Mutating a minibinder against phosphoribosylglycinamide formyltransferase

The target was phosphoribosylglycinamide formyltransferase from Leptospiraceae bacterium.

Target sequence: MAHPRKVETNHPGINKLRQKCMALPEVFEKEAWGEATFRVTKGTMFAMTDCDHHGSGHIAVWVKAPPLIQPELVERDPDRYFVPPYMGPKGWVGVKLNAKTHWKELEKLLVEAHFMSAPSRLRKNLERQSSAP

Starting binder sequence: MSLKENYTLIIDEDENGALLEVEGEGKQYLLFVYKESDSTFKVVKMSDGEPEPKIYTFPASSQKEVIEILKENPFEDISELN

In silico complex, binder last:
Amino acid sequence: MAHPRKVETNHPGINKLRQKCMALPEVFEKEAWGEATFRVTKGTMFAMTDCDHHGSGHIAVWVKAPPLIQPELVERDPDRYFVPPYMGPKGWVGVKLNAKTHWKELEKLLVEAHFMSAPSRLRKNLERQSSAP
Amino acid sequence: MSLKENYTLIIDEDENGALLEVEGEGKQYLLFVYKESDSTFKVVKMSDGEPEPKIYTFPASSQKEVIEILKENPFEDISELN
Repeated sequence: MAHPRKVETNHPGINKLRQKCMALPEVFEKEAWGEATFRVTKGTMFAMTDCDHHGSGHIAVWVKAPPLIQPELVERDPDRYFVPPYMGPKGWVGVKLNAKTHWKELEKLLVEAHFMSAPSRLRKNLERQSSAP
Repeated sequence: MSLKENYTLIIDEDENGALLEVEGEGKQYLLFVYKESDSTFKVVKMSDGEPEPKIYTFPASSQKEVIEILKENPFEDISELN
């Protein structure tokens, strides 16, 4: 089976993205459409890699985002953020992975995407942890 | 019957669209459903081994209507459902 389902394994941005996603609780990786996808156990997908196999023009990650976040990020910083193909209408945001990537901001986006994709039990546990000052 | 045989379906739906993960019969694909107009929806099918997705237009009055058609026909040619 030699189709383009392989993400770029030597790309440091993709490798770092995988590490950040897999560090979140109850996350697993599953290949779909030739990309790495990151999902929450008993939840939904929150991130998919973009190795420029689908016409975006970027090495990137597409991340589930809360309402209005995609247009805000793209307007503020179009060098780092873009409207991904196909999933843009649902409000997902594309984040370029290169030397200029703002990793702290991307990590916050991943944490929020993970929370939005988590089943109710995990969300309640995460809320309890975050409510302690 | 056979219309509900062994497959898995995960739906991530909100007011802006739905991402469906379909797996069964040794196949997997992603469907992304979103509103195009008051009376039409787009369905984007992303299949393994196909770098370009297939895109269909569904005349429908709601997102849920489209999702129900897709749920009831998980392995049909989508072009025959719209």

Every structure and binding effect described here is a computational prediction, not a measurement.

The first variant was N82I. Predicted affinity for the target was maintained. The mutation made the binder's C-terminal residue hydrophobic, but neither asparagine nor isoleucine had a steady contact with the target, which probably explains the indifference. The binder's M46 did settle against the target's Y86, without evident benefit. The starting design remained the running best.

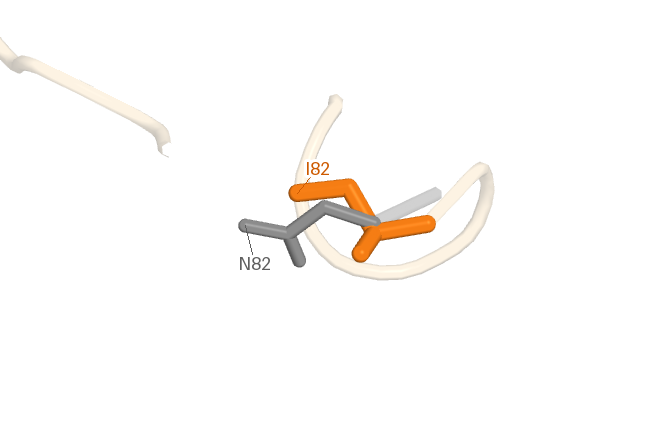
N82I, with the old side chain in gray and the new one in orange; target residues, blue in these close-ups, are too distant to appear. Dashes in these pictures mark polar contacts in a single prediction; the description keeps to bonds found in a majority of the models.

After I10T/M46F, predicted binding was greatly reduced. Position 10, on the binder's first strand, only grazed the target's G43 and T44 as either residue. On the fourth strand, M46 had rested against the target's W33, and F46 reached both W33 and Y86. The binder's L30 also met W33 and its E52 hydrogen-bonded to Y86, while its E50 and P53 lost hold of W33. This exchange of contacts did not explain so large a drop, and neither mutation could be blamed alone. The pair was discarded.

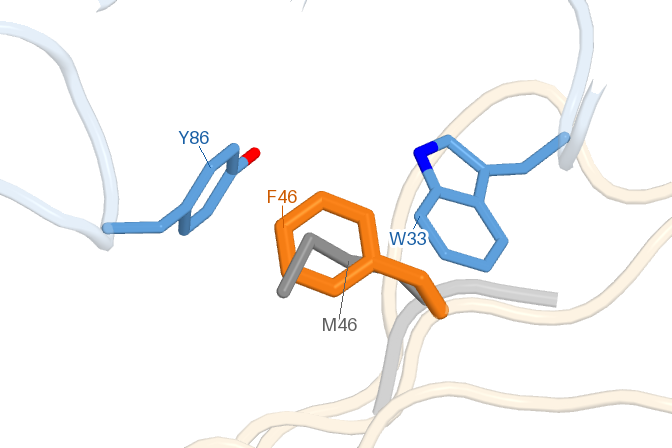
The M46F mutation, with the target's W33 and Y86.

With I78V, the binder was predicted to perform like the running best. The mutation trimmed one carbon from a loop side chain that had no lasting contact with the target before or after. It was not kept.

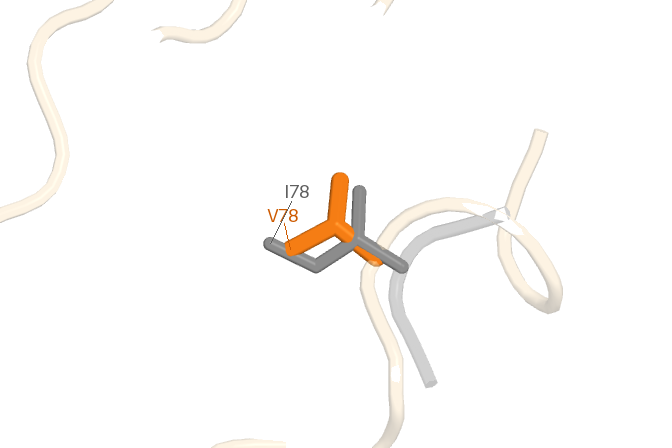
I78V, with no target residue near enough to be drawn.

For Q28N/M46F, the predicted binding outlook was positive. On the binder's third strand, Q28 had hydrogen-bonded to the backbone of the target's E31 and leaned on A32. The shorter N28 lay against the target's W33 instead and hydrogen-bonded to it through its own backbone. F46 again spanned the target's W33 and Y86. The binder's E21 also gained contact with W33, while its E50 and P53 let go, and its L19 traded the target's M45 for K90 and W92.

A phenyl ring suits aromatic neighbors, and the closer fit around W33 plausibly helped. Still, M46F had now appeared in both a losing and a winning pair, so it could not take sole credit. Both mutations were carried forward as the new running best.

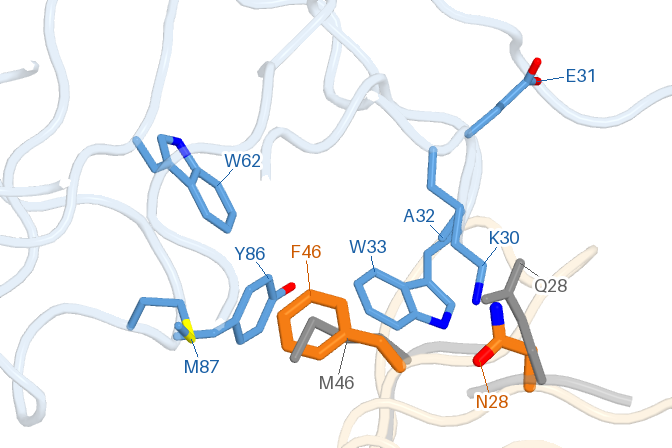
Q28N/M46F, with target residues including E31, A32, W33 and Y86.

N16L sharply weakened predicted binding. Asparagine and leucine at this binder loop position both touched the target's K90, but the binder as a whole shifted. Its D12 and E21 formed salt bridges with the target's K90 and K30, respectively, and its L30 met A32. Meanwhile its L19 left the target's K90 and W92, and its E21 left W33. In this background, the new charge pairs apparently did not make up for the disturbed fit. The mutation was set aside.

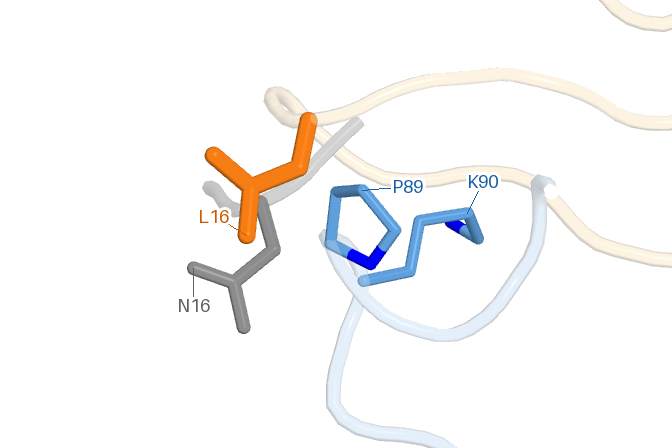
N16L, beside the target's P89 and K90.

Next came Y29I, and predicted affinity worsened. This third-strand position only brushed the target's W33 as either residue, yet the binder's E21 lost its contact with W33. Neighboring side chains on a strand point in opposite directions, so tyrosine may have supported the binder's fold from behind the binding face. Y29 stayed.

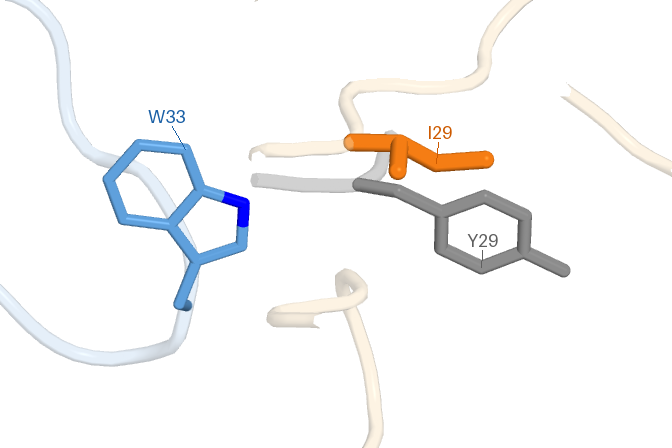
Y29I, with the target's W33.

Modelled binding after Y29L was also reduced. Leucine likewise made only glancing contact with the target's W33. The binder's N28 gained a hydrogen bond to the target's K30 and a contact with A32, but its E21 again lost W33, and its E52 lost a hydrogen bond to the target's H54. With both aliphatic replacements faring worse, the larger aromatic side chain seemed to matter indirectly, and it was retained.

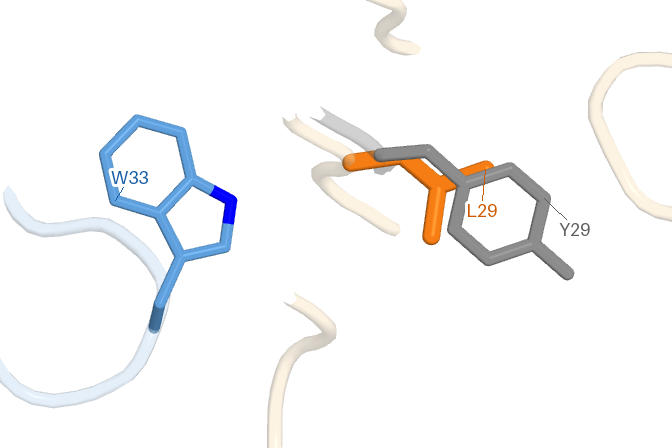
Y29L, with the target's W33.

The F46H/S47T variant was predicted to underperform the running best by a wide margin. H46 still touched the target's W33 and Y86, and position 47 remained at the fringe of W33. The losses lay elsewhere: the binder's N16, L19 and L30 parted from the target's K90, W92 and M45, respectively. Histidine's smaller, more polar ring may have suited the aromatic patch less well, or branched threonine may have disturbed the strand. The variant could not separate these possibilities, and neither mutation was kept.

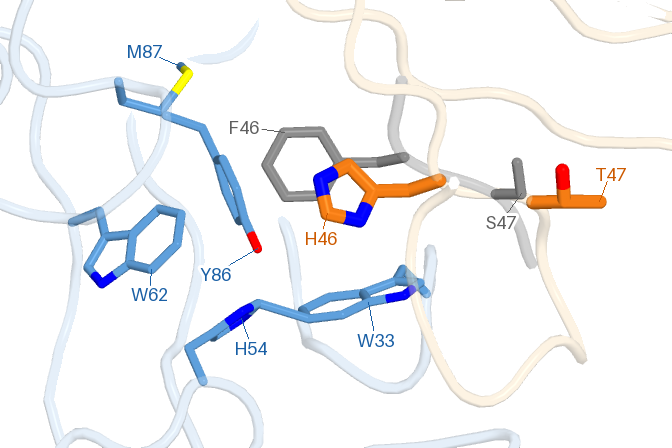
F46H/S47T, with target residues including W33, Y86 and M87.

For F32V, the computed outlook for binding was favorable. On the binder's third strand, F32 had pressed against the target's M87, P89 and K90, whereas V32 hardly reached Y86 and M87. The contacts did not explain the gain, since the mutation only gave some up. Perhaps the ring had crowded this spot, and valine, which is well suited to strands, let the surrounding residues sit more comfortably. F32V joined Q28N/M46F in the running best.

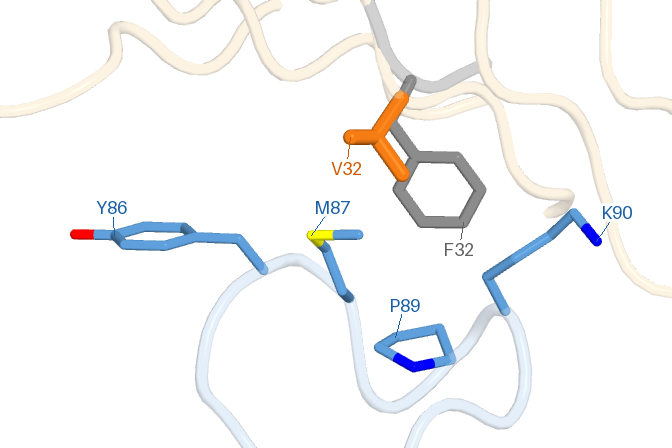
F32V, with the target's Y86, M87, P89 and K90.

N16L, tried on this new background, had no appreciable effect on predicted binding. Leucine touched the target's K90 just as asparagine had, and this time the binder did not shift. The backgrounds differed only at position 32, which suggested that the earlier penalty depended on F32, another neighbor of the target's K90. A mutation's effect need not carry over between designs. N16 was retained.

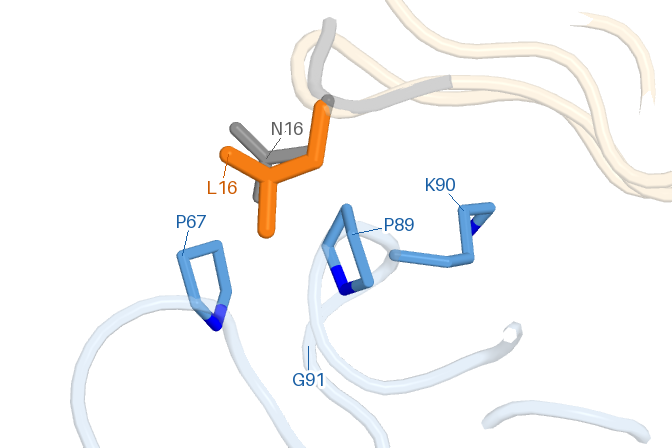
N16L, with the target's P67, P89, K90 and G91.

With E23T/D48W, predicted affinity worsened greatly. E23, on the binder's second strand, had formed a salt bridge with the target's K30, which short, neutral T23 scarcely reached. The binder's loop residue D48 had nestled against the target's W33 and hydrogen-bonded to its backbone, whereas bulky W48 lay against E31 and A32. The binder's E21 and N28 also lost W33, including the hydrogen bond from N28. Either the lost charge pair or the loosened hold on W33 could have been responsible, and both mutations were dropped.

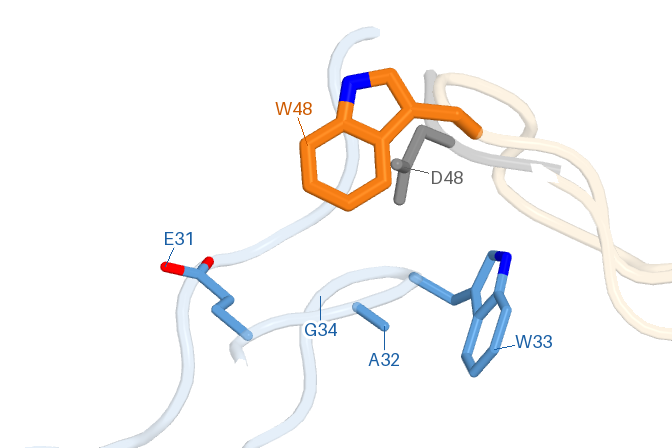
The D48W mutation, with the target's E31, A32, W33 and G34.

After N28E, binding was predicted to be reduced. Glutamate formed a salt bridge with the target's K30 and still touched W33, but the backbone hydrogen bond to W33 disappeared, as did the contact between the binder's E21 and W33. An exposed salt bridge competes with water and often adds little, so this was probably a poor trade. N28 stayed.

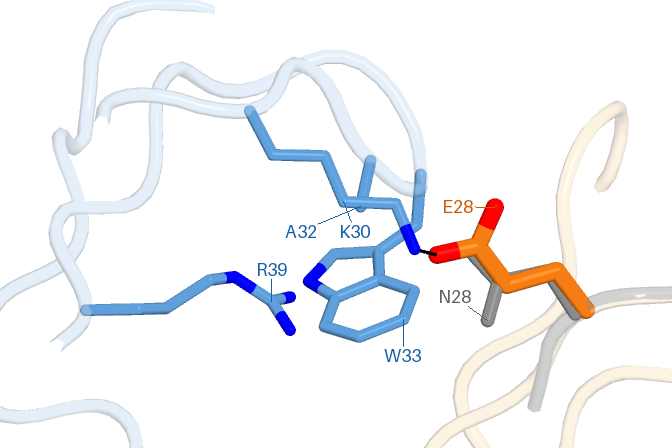
N28E, with the target's K30, A32, W33 and R39.

The L30K variant fell far short of the running best in the prediction. From the binder's third strand, L30 had lain against the target's W33 and M45. Lysine kept only W33, and the binder's N28 lost both its hydrogen bond and its close contact with that tryptophan. Placing a charge between hydrophobic side chains is generally costly, which likely accounted for the drop. Leucine was kept.

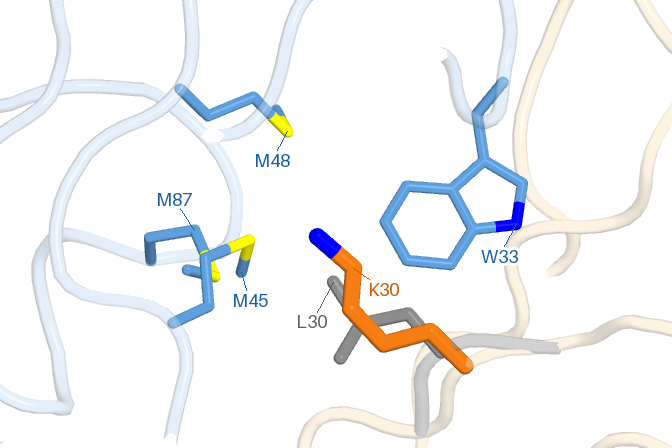
L30K, with the target's W33, M45, M48 and M87.

For D48R/E52S, the predicted outlook was strongly negative. Both positions lie in the loop after the binder's fourth strand. R48 merely skimmed the target's W33 and, unlike aspartate, offered no carboxylate to accept a backbone hydrogen bond. S52 lost the hydrogen bond that E52 had made to the target's Y86. As in the D48W variant, the binder's N28 came away from W33. That recurrence hinted that D48 helped organize this site, although it was never mutated alone. The pair was rejected.

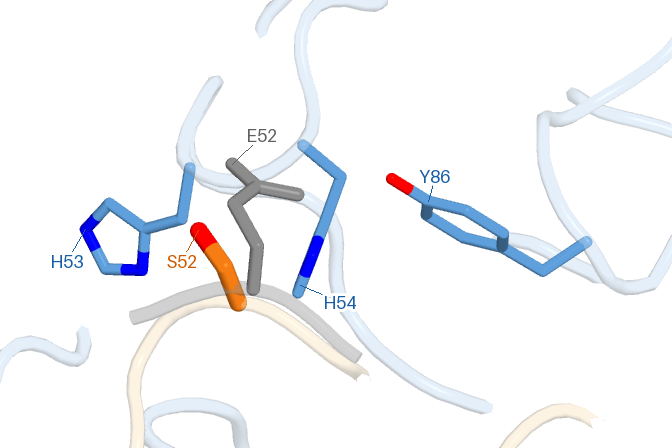
The E52S mutation, with the target's H53, H54 and Y86.

Q63M left predicted binding essentially unchanged. Neither side chain at this position in the binder's helix made steady contact with the target. The binder's V32 drew closer to the target's M87, to no clear advantage, and the mutation was not carried forward.

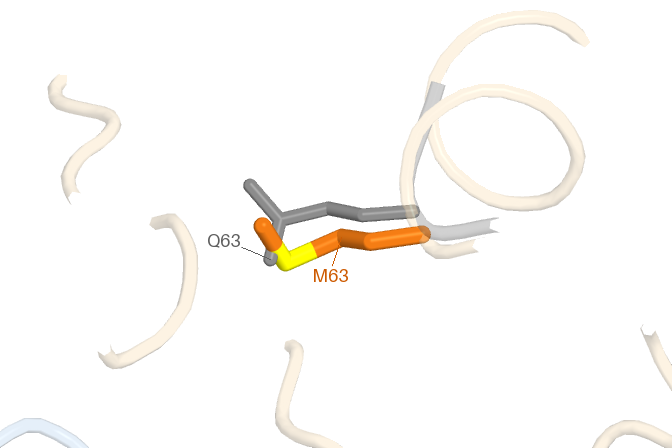
Q63M, with no target residue close enough to be shown.

With N28E/F46M, predicted affinity worsened sharply. E28 again paired with the target's K30, but now lost W33 altogether. M46 kept the target's W33 and gave up Y86. The binder's E21, L30 and I55 also separated from the target's W33, M45 and Y86, respectively. N28E alone had cost less, so the further drop pointed to the loss of phenylalanine, whose ring probably tied the target's W33 and Y86 together better than flexible methionine. Neither mutation was kept.

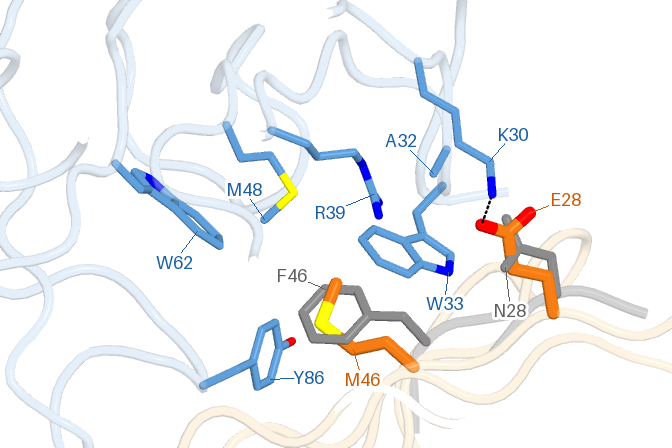
N28E/F46M, with target residues including K30, W33 and Y86.

The best design overall carried Q28N/F32V/M46F. It was predicted to bind better than the starting design, and its interface was modelled with confidence.

Final binder sequence: MSLKENYTLIIDEDENGALLEVEGEGKNYLLVVYKESDSTFKVVKFSDGEPEPKIYTFPASSQKEVIEILKENPFEDISELN

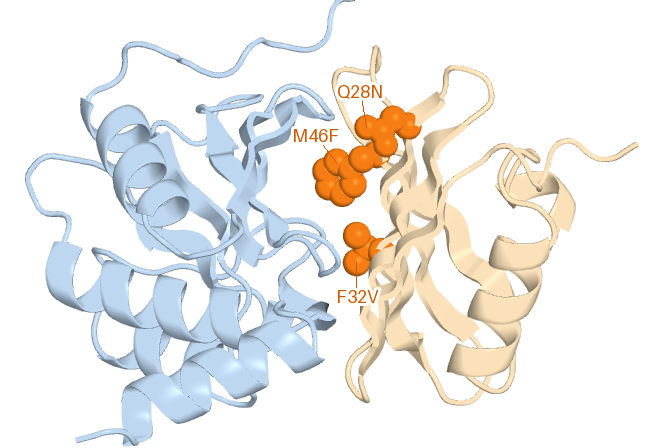
The final complex, with the target in pale blue, the binder in pale orange and the side chains that differ from the start as orange spheres.

For this target, the predictions favored a binder that gathered closely around the loop residues W33 and Y86. On the binder, that meant phenylalanine at 46 to span both rings, hydrophobic L30 against the target's W33 and M45, and short polar residues, N28 and D48, hydrogen-bonded to W33. The binder's V44, E52, P53 and I55 surrounded the target's Y86, its L19 covered M87, K90 and W92, and its Y34 met P89. Acidic binder residues matched the target's positive charges: D12 with K64, D14 with K90, E21 with R39 and E23 with K30, although none was tested alone. Small valine was preferred to phenylalanine at binder position 32, and tyrosine to isoleucine or leucine at 29.

The predictions disfavored lysine at binder position 30, glutamate at 28, leucine at 16 while F32 was present, and the paired mutations that replaced F46 or D48. Mutations away from the interface brought no predicted gain, and new salt bridges did not compensate for a looser hold on the target's W33.